# Minibinder design against a Bacillus Bro-N domain-containing protein

The target was a Bro-N domain-containing protein from Bacillus.

Target sequence: MNLHKDRNLNATDIKKYFSFLYNDKQIRVVLTTSNQFLFVGYDIGKNAIGIKNPYSLIENMDNRSKYSAVITFNQDINPQRYILVDLEGLHHMVYRARKVKVNRLDFIHWAISIEKNIL

Starting binder sequence: MSKVKFTFASTGRIAFELKKAGKLSPRQKRALKALEEAEARGEDAYEAFDRFRKAFEKIYNEEIQ

Co-folded model of the target and the binder:
């Protein structure tokens, strides 16, 4: 496992699960018991930014901005491993991507606005 | 001395809050416009935001003194 590369969250570390829509595409989010707002990195890369291989951006990200967690979201049949990114990681994904399908600043502000509405 | 160090996320949060509240200073407005113009010109987005972060950090710290 790459536990030392990606910090691990247990199921008991997550108190709420969300699914939001940005331009009609799913962005899944969790709120931790320490009130940290974390985004599913795959959803940011695939559904917001629109890149073919979001995992390369996530892999190159600072470990302090990402977590690994085994989660069963509503649409999942079985638990799956997700990489979750904080707002810092989200910024780095949005600005390191060479081509994006969104206005970068508008998407960043959307992400901040949903964080503010929950916290 | 209480200087604030800006990460990408804290830059984003502070700029969003000040813009939403209508409280961006003239220098902060110019820095944000420069970021928007750099992106519109197709400049390297990461470099443009990093420049914005540095400028916004400097302006913020100078104006709270």

All structures and outcomes here were computed from models of the binding interface, not measured.

## Ala9Ser and Arg13Asp

The mutant combining Ala9Ser and Arg13Asp was a far poorer predicted binder than the starting design, which remained the incumbent. In the binder's first helix, Ala9 had rested against target Leu87 and Glu88, and Arg13 had formed a salt bridge with target Glu115. The mutant could not be placed reliably. Aspartate may have repelled Glu115, but the two edits were not separated.

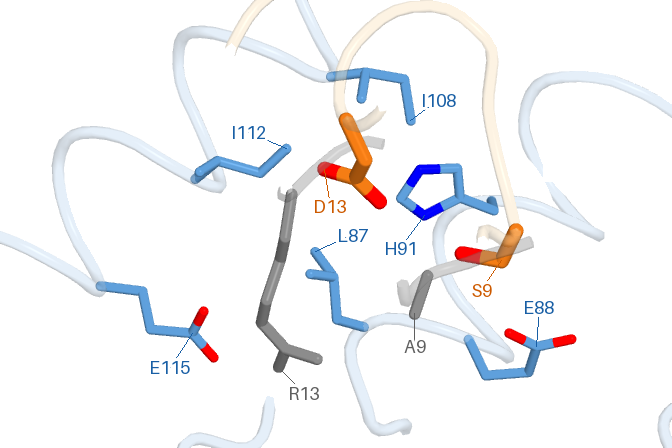
Ala9Ser and Arg13Asp laid onto the earlier pose near Leu87, Glu88 and Glu115, with old side chains gray, new ones orange and target residues blue. The close-ups each come from a single predicted structure, whose polar contacts are dashed; some don't hold up in repeat predictions, and the text doesn't count them.

## Gly12Ser

Gly12Ser was predicted to strengthen binding, and this mutant became the incumbent. Glycine, in the first helix, had only grazed target His91 and Ile112, whereas serine hydrogen-bonded to His91. That bond apparently outweighed the loss of contacts from binder Phe8 and Tyr46 to target His92, and of Tyr46's hydrogen bond to target Arg96.

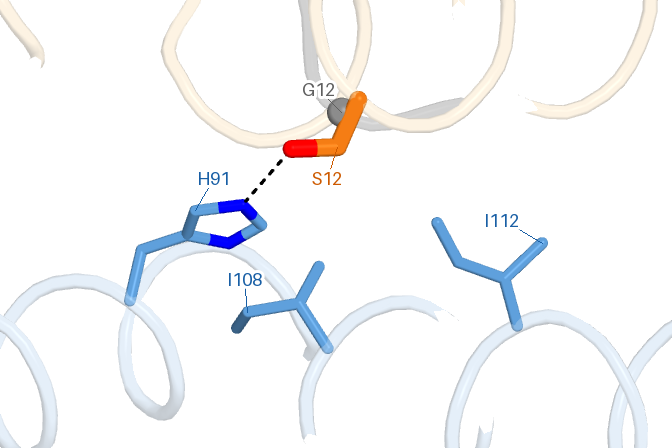
Gly12Ser beside target His91, Ile108 and Ile112.

## Arg13Gln

Arg13Gln was expected to hurt, so the incumbent stayed. Glutamine lay against target Leu87 and Ile112 as arginine had, but being neutral, it lost the salt bridge to Glu115. New contacts elsewhere with target His91 and His92 did not compensate, suggesting that the charge mattered.

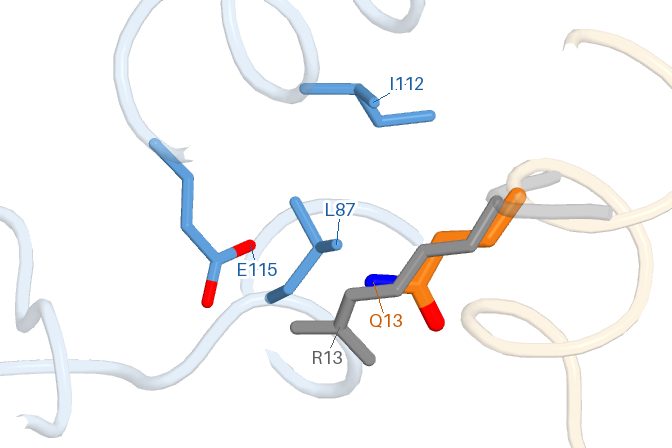
Arg13Gln with target Leu87, Ile112 and Glu115.

## Ala9Pro

Ala9Pro was predicted to destabilize the complex greatly and was dropped. Alanine had made a backbone hydrogen bond to target Glu88, and the mutant had no dependable pose. Proline lacks a backbone NH and can distort a helix, either of which might explain the result.

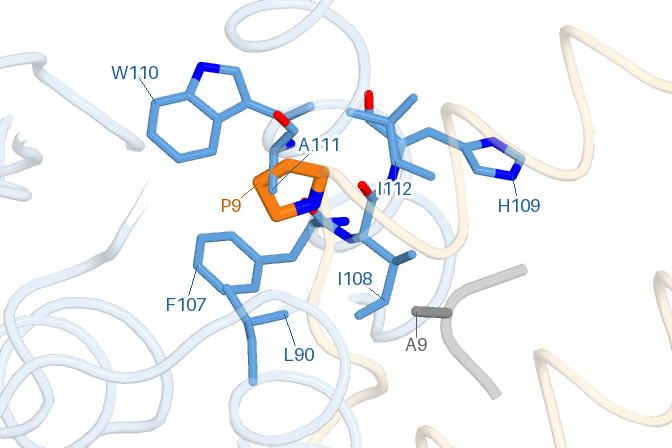
Ala9Pro laid onto the earlier pose, with target Leu90, Ile108 and Ile112.

## Arg13Lys

With Arg13Lys, predicted binding was about unchanged, and the incumbent kept its arginine. Lysine preserved the contacts with target Leu87 and Ile112 and the salt bridge to Glu115, while binder Glu39 gained a salt bridge to target Arg104. Either long, positive side chain seemed to suit position 13.

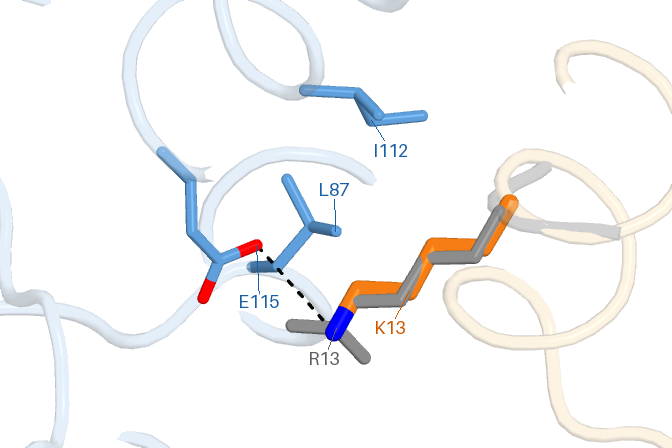
Arg13Lys next to target Leu87, Ile112 and Glu115.

## Arg13Phe and Glu39Asp

Pairing Arg13Phe with Glu39Asp gave a much weaker predicted binder, which was set aside. Phenylalanine still touched target Ile112 but lost Leu87 and the Glu115 salt bridge, and binder Phe8 lost its backbone hydrogen bond to target His91. In the second helix, Asp39 formed a salt bridge with target Arg104, which glutamate had only brushed. Losing the charge at position 13 probably contributed, though neither edit was tested alone.

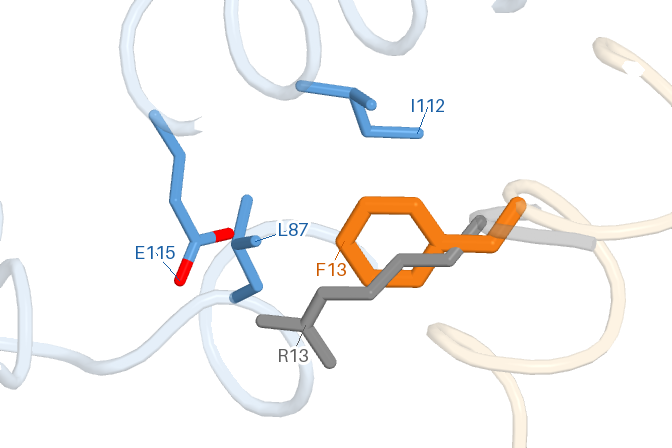
Arg13Phe with target Leu87, Ile112 and Glu115.

## Ala9Leu and Phe16Ile

Ala9Leu and Phe16Ile together were expected to hurt badly and were not kept. Phe16, in the binder's first helix, had covered target His109, Ile112 and Ser113. The mutant's placement was uncertain. Leucine may have crowded target Leu87 and Glu88, or isoleucine may have replaced the flat ring poorly.

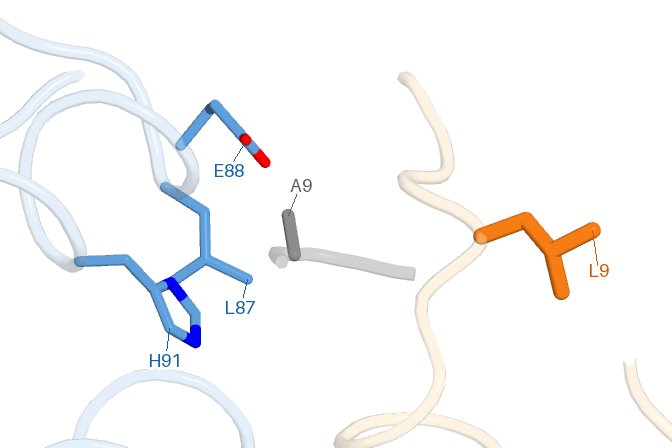
Ala9Leu laid onto the earlier pose near target Leu87, Glu88 and His91.

## Ser12Gln

Ser12Gln was a far poorer predicted binder than the incumbent and was discarded. Serine had hydrogen-bonded to target His91, but glutamine gave no trustworthy pose. It too can form hydrogen bonds, so its greater length was the likelier problem.

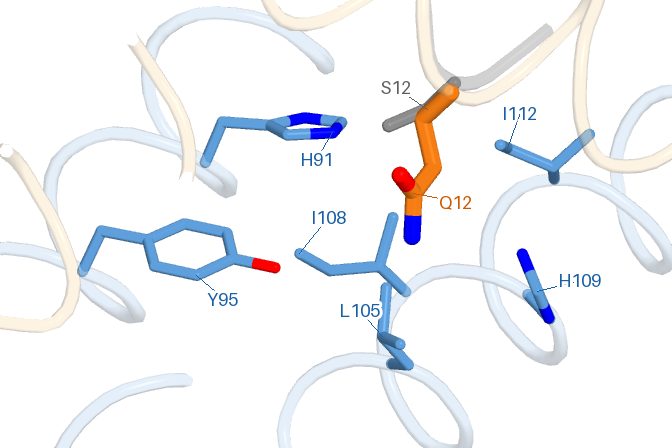
Ser12Gln among target His91, Ile108, His109 and Ile112.

## Phe16Gln and Phe49Gln

Phe16Gln with Phe49Gln was predicted to weaken binding sharply, leaving the incumbent in place. Phe16 had lain across target His109, Ile112 and Ser113, and Phe49, in the third helix, against target His91 and Tyr95. No reliable arrangement emerged. Polar amides probably could not replace these rings, although the share of each edit was unknown.

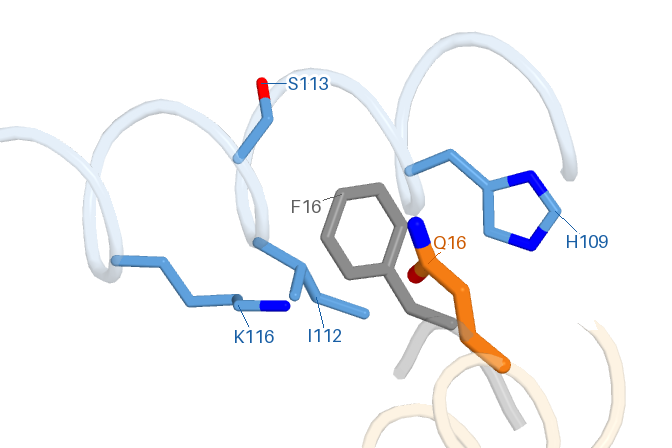
Phe16Gln with target His109, Ile112, Ser113 and Lys116.

## Tyr46Arg and Phe49Met

The mutant carrying Tyr46Arg and Phe49Met was expected to be a much weaker binder and was dropped. Tyr46, in the third helix, had leaned on target Tyr95 and Arg96, with a backbone-to-backbone hydrogen bond to Tyr95. Arginine lost its hold on Tyr95 and brought a positive charge close to Arg96. Met49 kept contact with Tyr95 but lost His91. Repulsion and reduced aromatic contact could both have contributed.

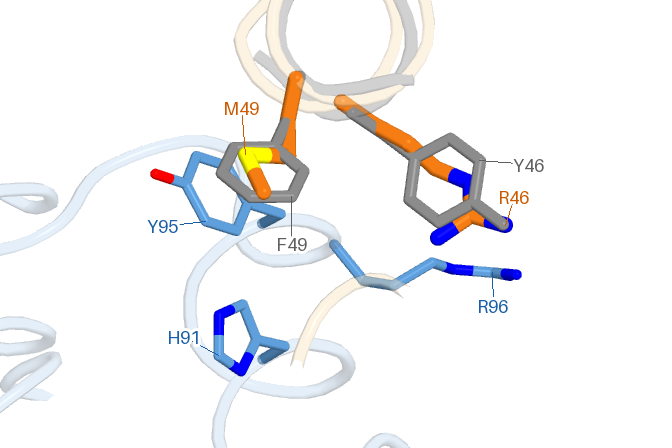
Tyr46Arg and Phe49Met facing target His91, Tyr95 and Arg96.

## Phe8Ile

Phe8Ile was predicted to destabilize the complex severely, so phenylalanine stayed. Isoleucine still touched target His91, but the backbone hydrogen bonds from this position to Glu88 and His91 disappeared. Its branching near the backbone may have shifted the start of the binder's first helix.

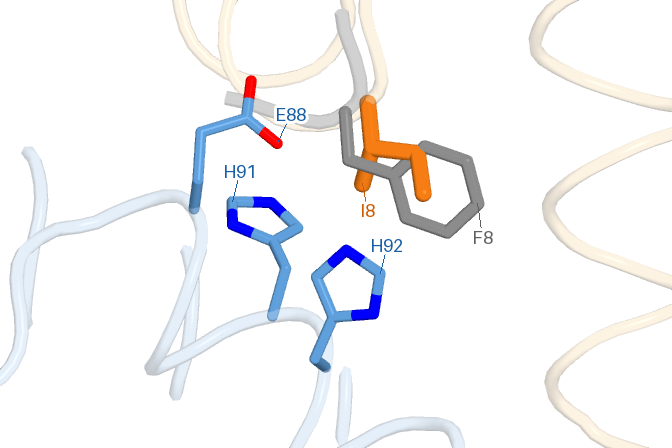
Phe8Ile near target Glu88, His91 and His92.

## Glu17Lys

Glu17Lys was expected to make little difference and was not adopted. Glutamate, in the first helix, had formed a salt bridge with target Lys116, while lysine made no lasting contact. That bridge apparently added little, perhaps because it was exposed to water.

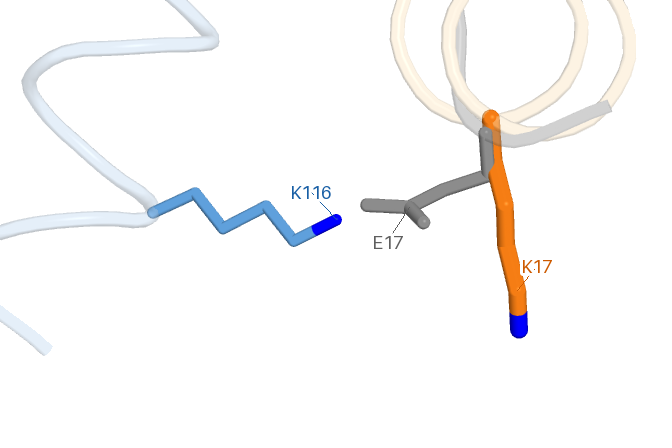
Glu17Lys with target Lys116.

## Phe16Ala and Glu36Ser

Phe16Ala plus Glu36Ser made a poorer predicted binder, and the incumbent remained. Alanine scarcely reached target His109 and Ile112 and lost Ser113, and binder Glu17 lost its salt bridge to target Lys116. Position 36, in the second helix, only skimmed target Leu105 with either residue. The missing ring was thus the likelier cause, though it was not isolated.

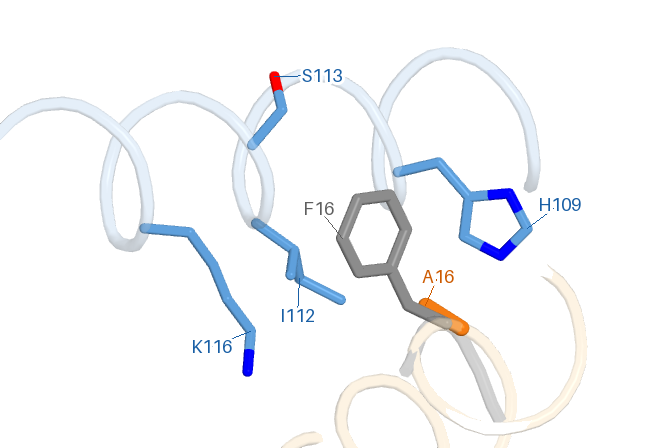
Phe16Ala opposite target His109, Ile112, Ser113 and Lys116.

## Ala9Val and Phe49Pro

Ala9Val and Phe49Pro were jointly predicted to weaken binding greatly, and neither was retained. The mutant could not be positioned with confidence. Valine added bulk where alanine had met target Leu87 and Glu88, while proline removed the ring against target His91 and Tyr95 and may have bent the third helix.

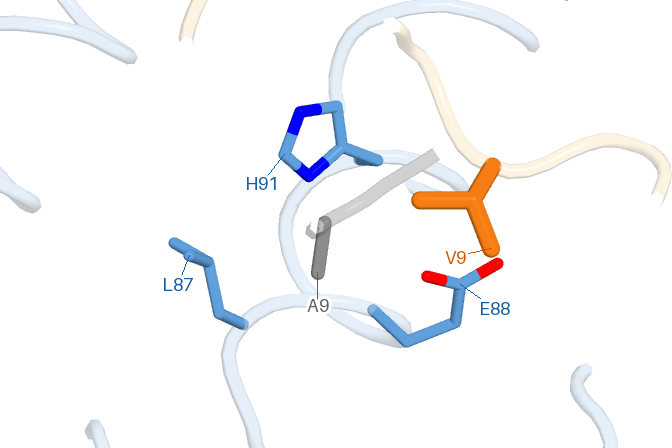
Ala9Val laid onto the earlier pose beside target Leu87, Glu88 and His91.

## Ala9His and Glu17Pro

Combining Ala9His with Glu17Pro was expected to hurt severely, so the incumbent stood. The binding pose was again unresolved. Histidine may have been too large beside target Leu87 and Glu88. Since Glu17Lys had been tolerated, any harm from proline more likely came from disturbing the helix than from losing the bridge to target Lys116.

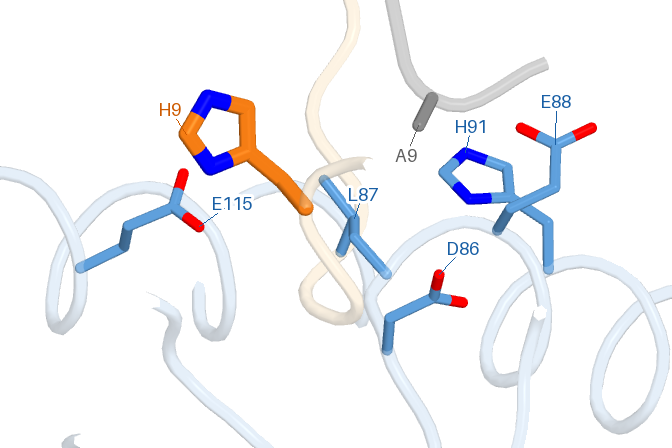
Ala9His laid onto the earlier pose near target Leu87, Glu88 and His91.

## Ser12Asn and Leu32Met

Ser12Asn with Leu32Met was a far poorer predicted binder and was set aside. Asparagine kept the hydrogen bond to target His91 and also pressed against His91 and Ile108. However, binder Phe8 lost its backbone bond to His91, and binder Phe49 lost contact with that histidine. Met32, in the second helix, gave up leucine's faint touch on target Leu105. Crowding at position 12 would fit the earlier Ser12Gln result, but was not isolated here.

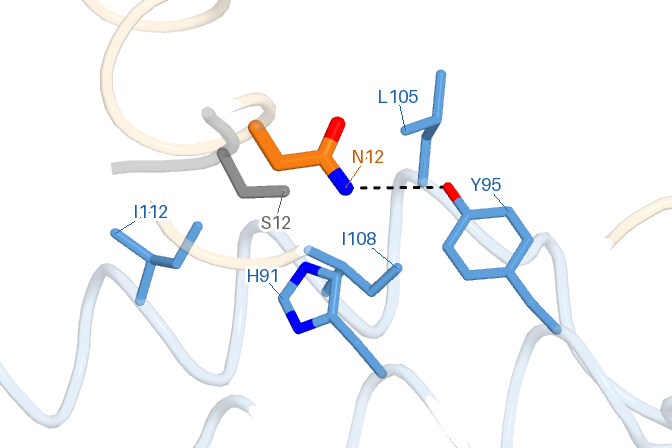
Ser12Asn with target His91, Tyr95 and Ile108.

## Ile14Ala and Ala15Leu

Ile14Ala and Ala15Leu together were predicted to stabilize the complex, and the mutant became the incumbent. Neither first-helix position had made consistent target contact. Ala14 still made none, but Leu15 reached target Leu105 and His109. Binder Ser12 gained a backbone hydrogen bond to His109 and binder Thr7 settled against target Glu88, while Phe8 lost its backbone bond to Glu88. The leucine's added nonpolar contact was a plausible cause, though the edits were only tested together.

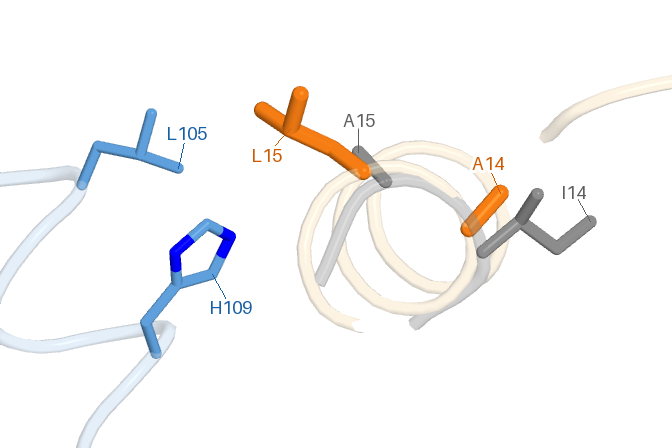
Ile14Ala and Ala15Leu with target Leu105 and His109.

## The final design

The best design carried Gly12Ser, Ile14Ala and Ala15Leu. It was a far better predicted binder than the start, with a confidently modelled interface.

Final binder sequence: MSKVKFTFASTSRALFELKKAGKLSPRQKRALKALEEAEARGEDAYEAFDRFRKAFEKIYNEEIQ

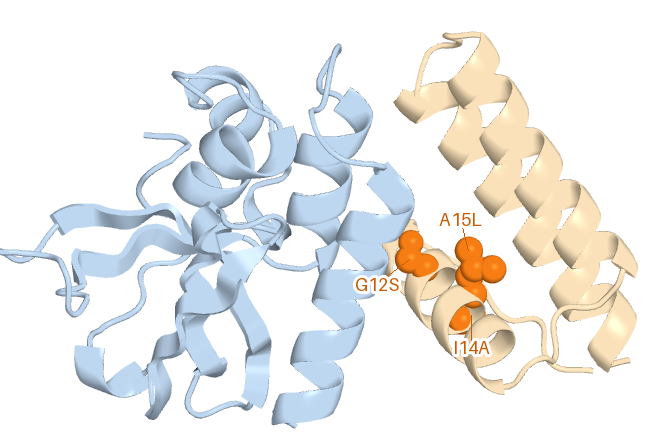
The final complex, with the target pale blue, the binder pale orange and side chains that differ from the start as orange spheres.

## What the target wants from a binder

The predictions favored a first helix running along target Leu87, Glu88, His91, His109 and Ile112, anchored by binder Phe8 and Ala9. Every mutant replacing Ala9 fared far worse, although only proline was tested alone. Position 12 suited a small hydrogen-bonding serine at target His91, and position 13 a long, positive arginine or lysine at target Glu115. Leucine at 15, introduced with alanine at 14, covered target Leu105 and His109.

The modelled interface also rested on binder Phe16, Tyr46 and Phe49. Mutants lacking these rings all did worse, though each carried a second edit. The charge at position 17 mattered little. Overall, the predictions argued against isoleucine at 8, larger side chains at 9 or 12, losing the positive charge at 13, placing one beside target Arg96, and putting proline in the contacting helices.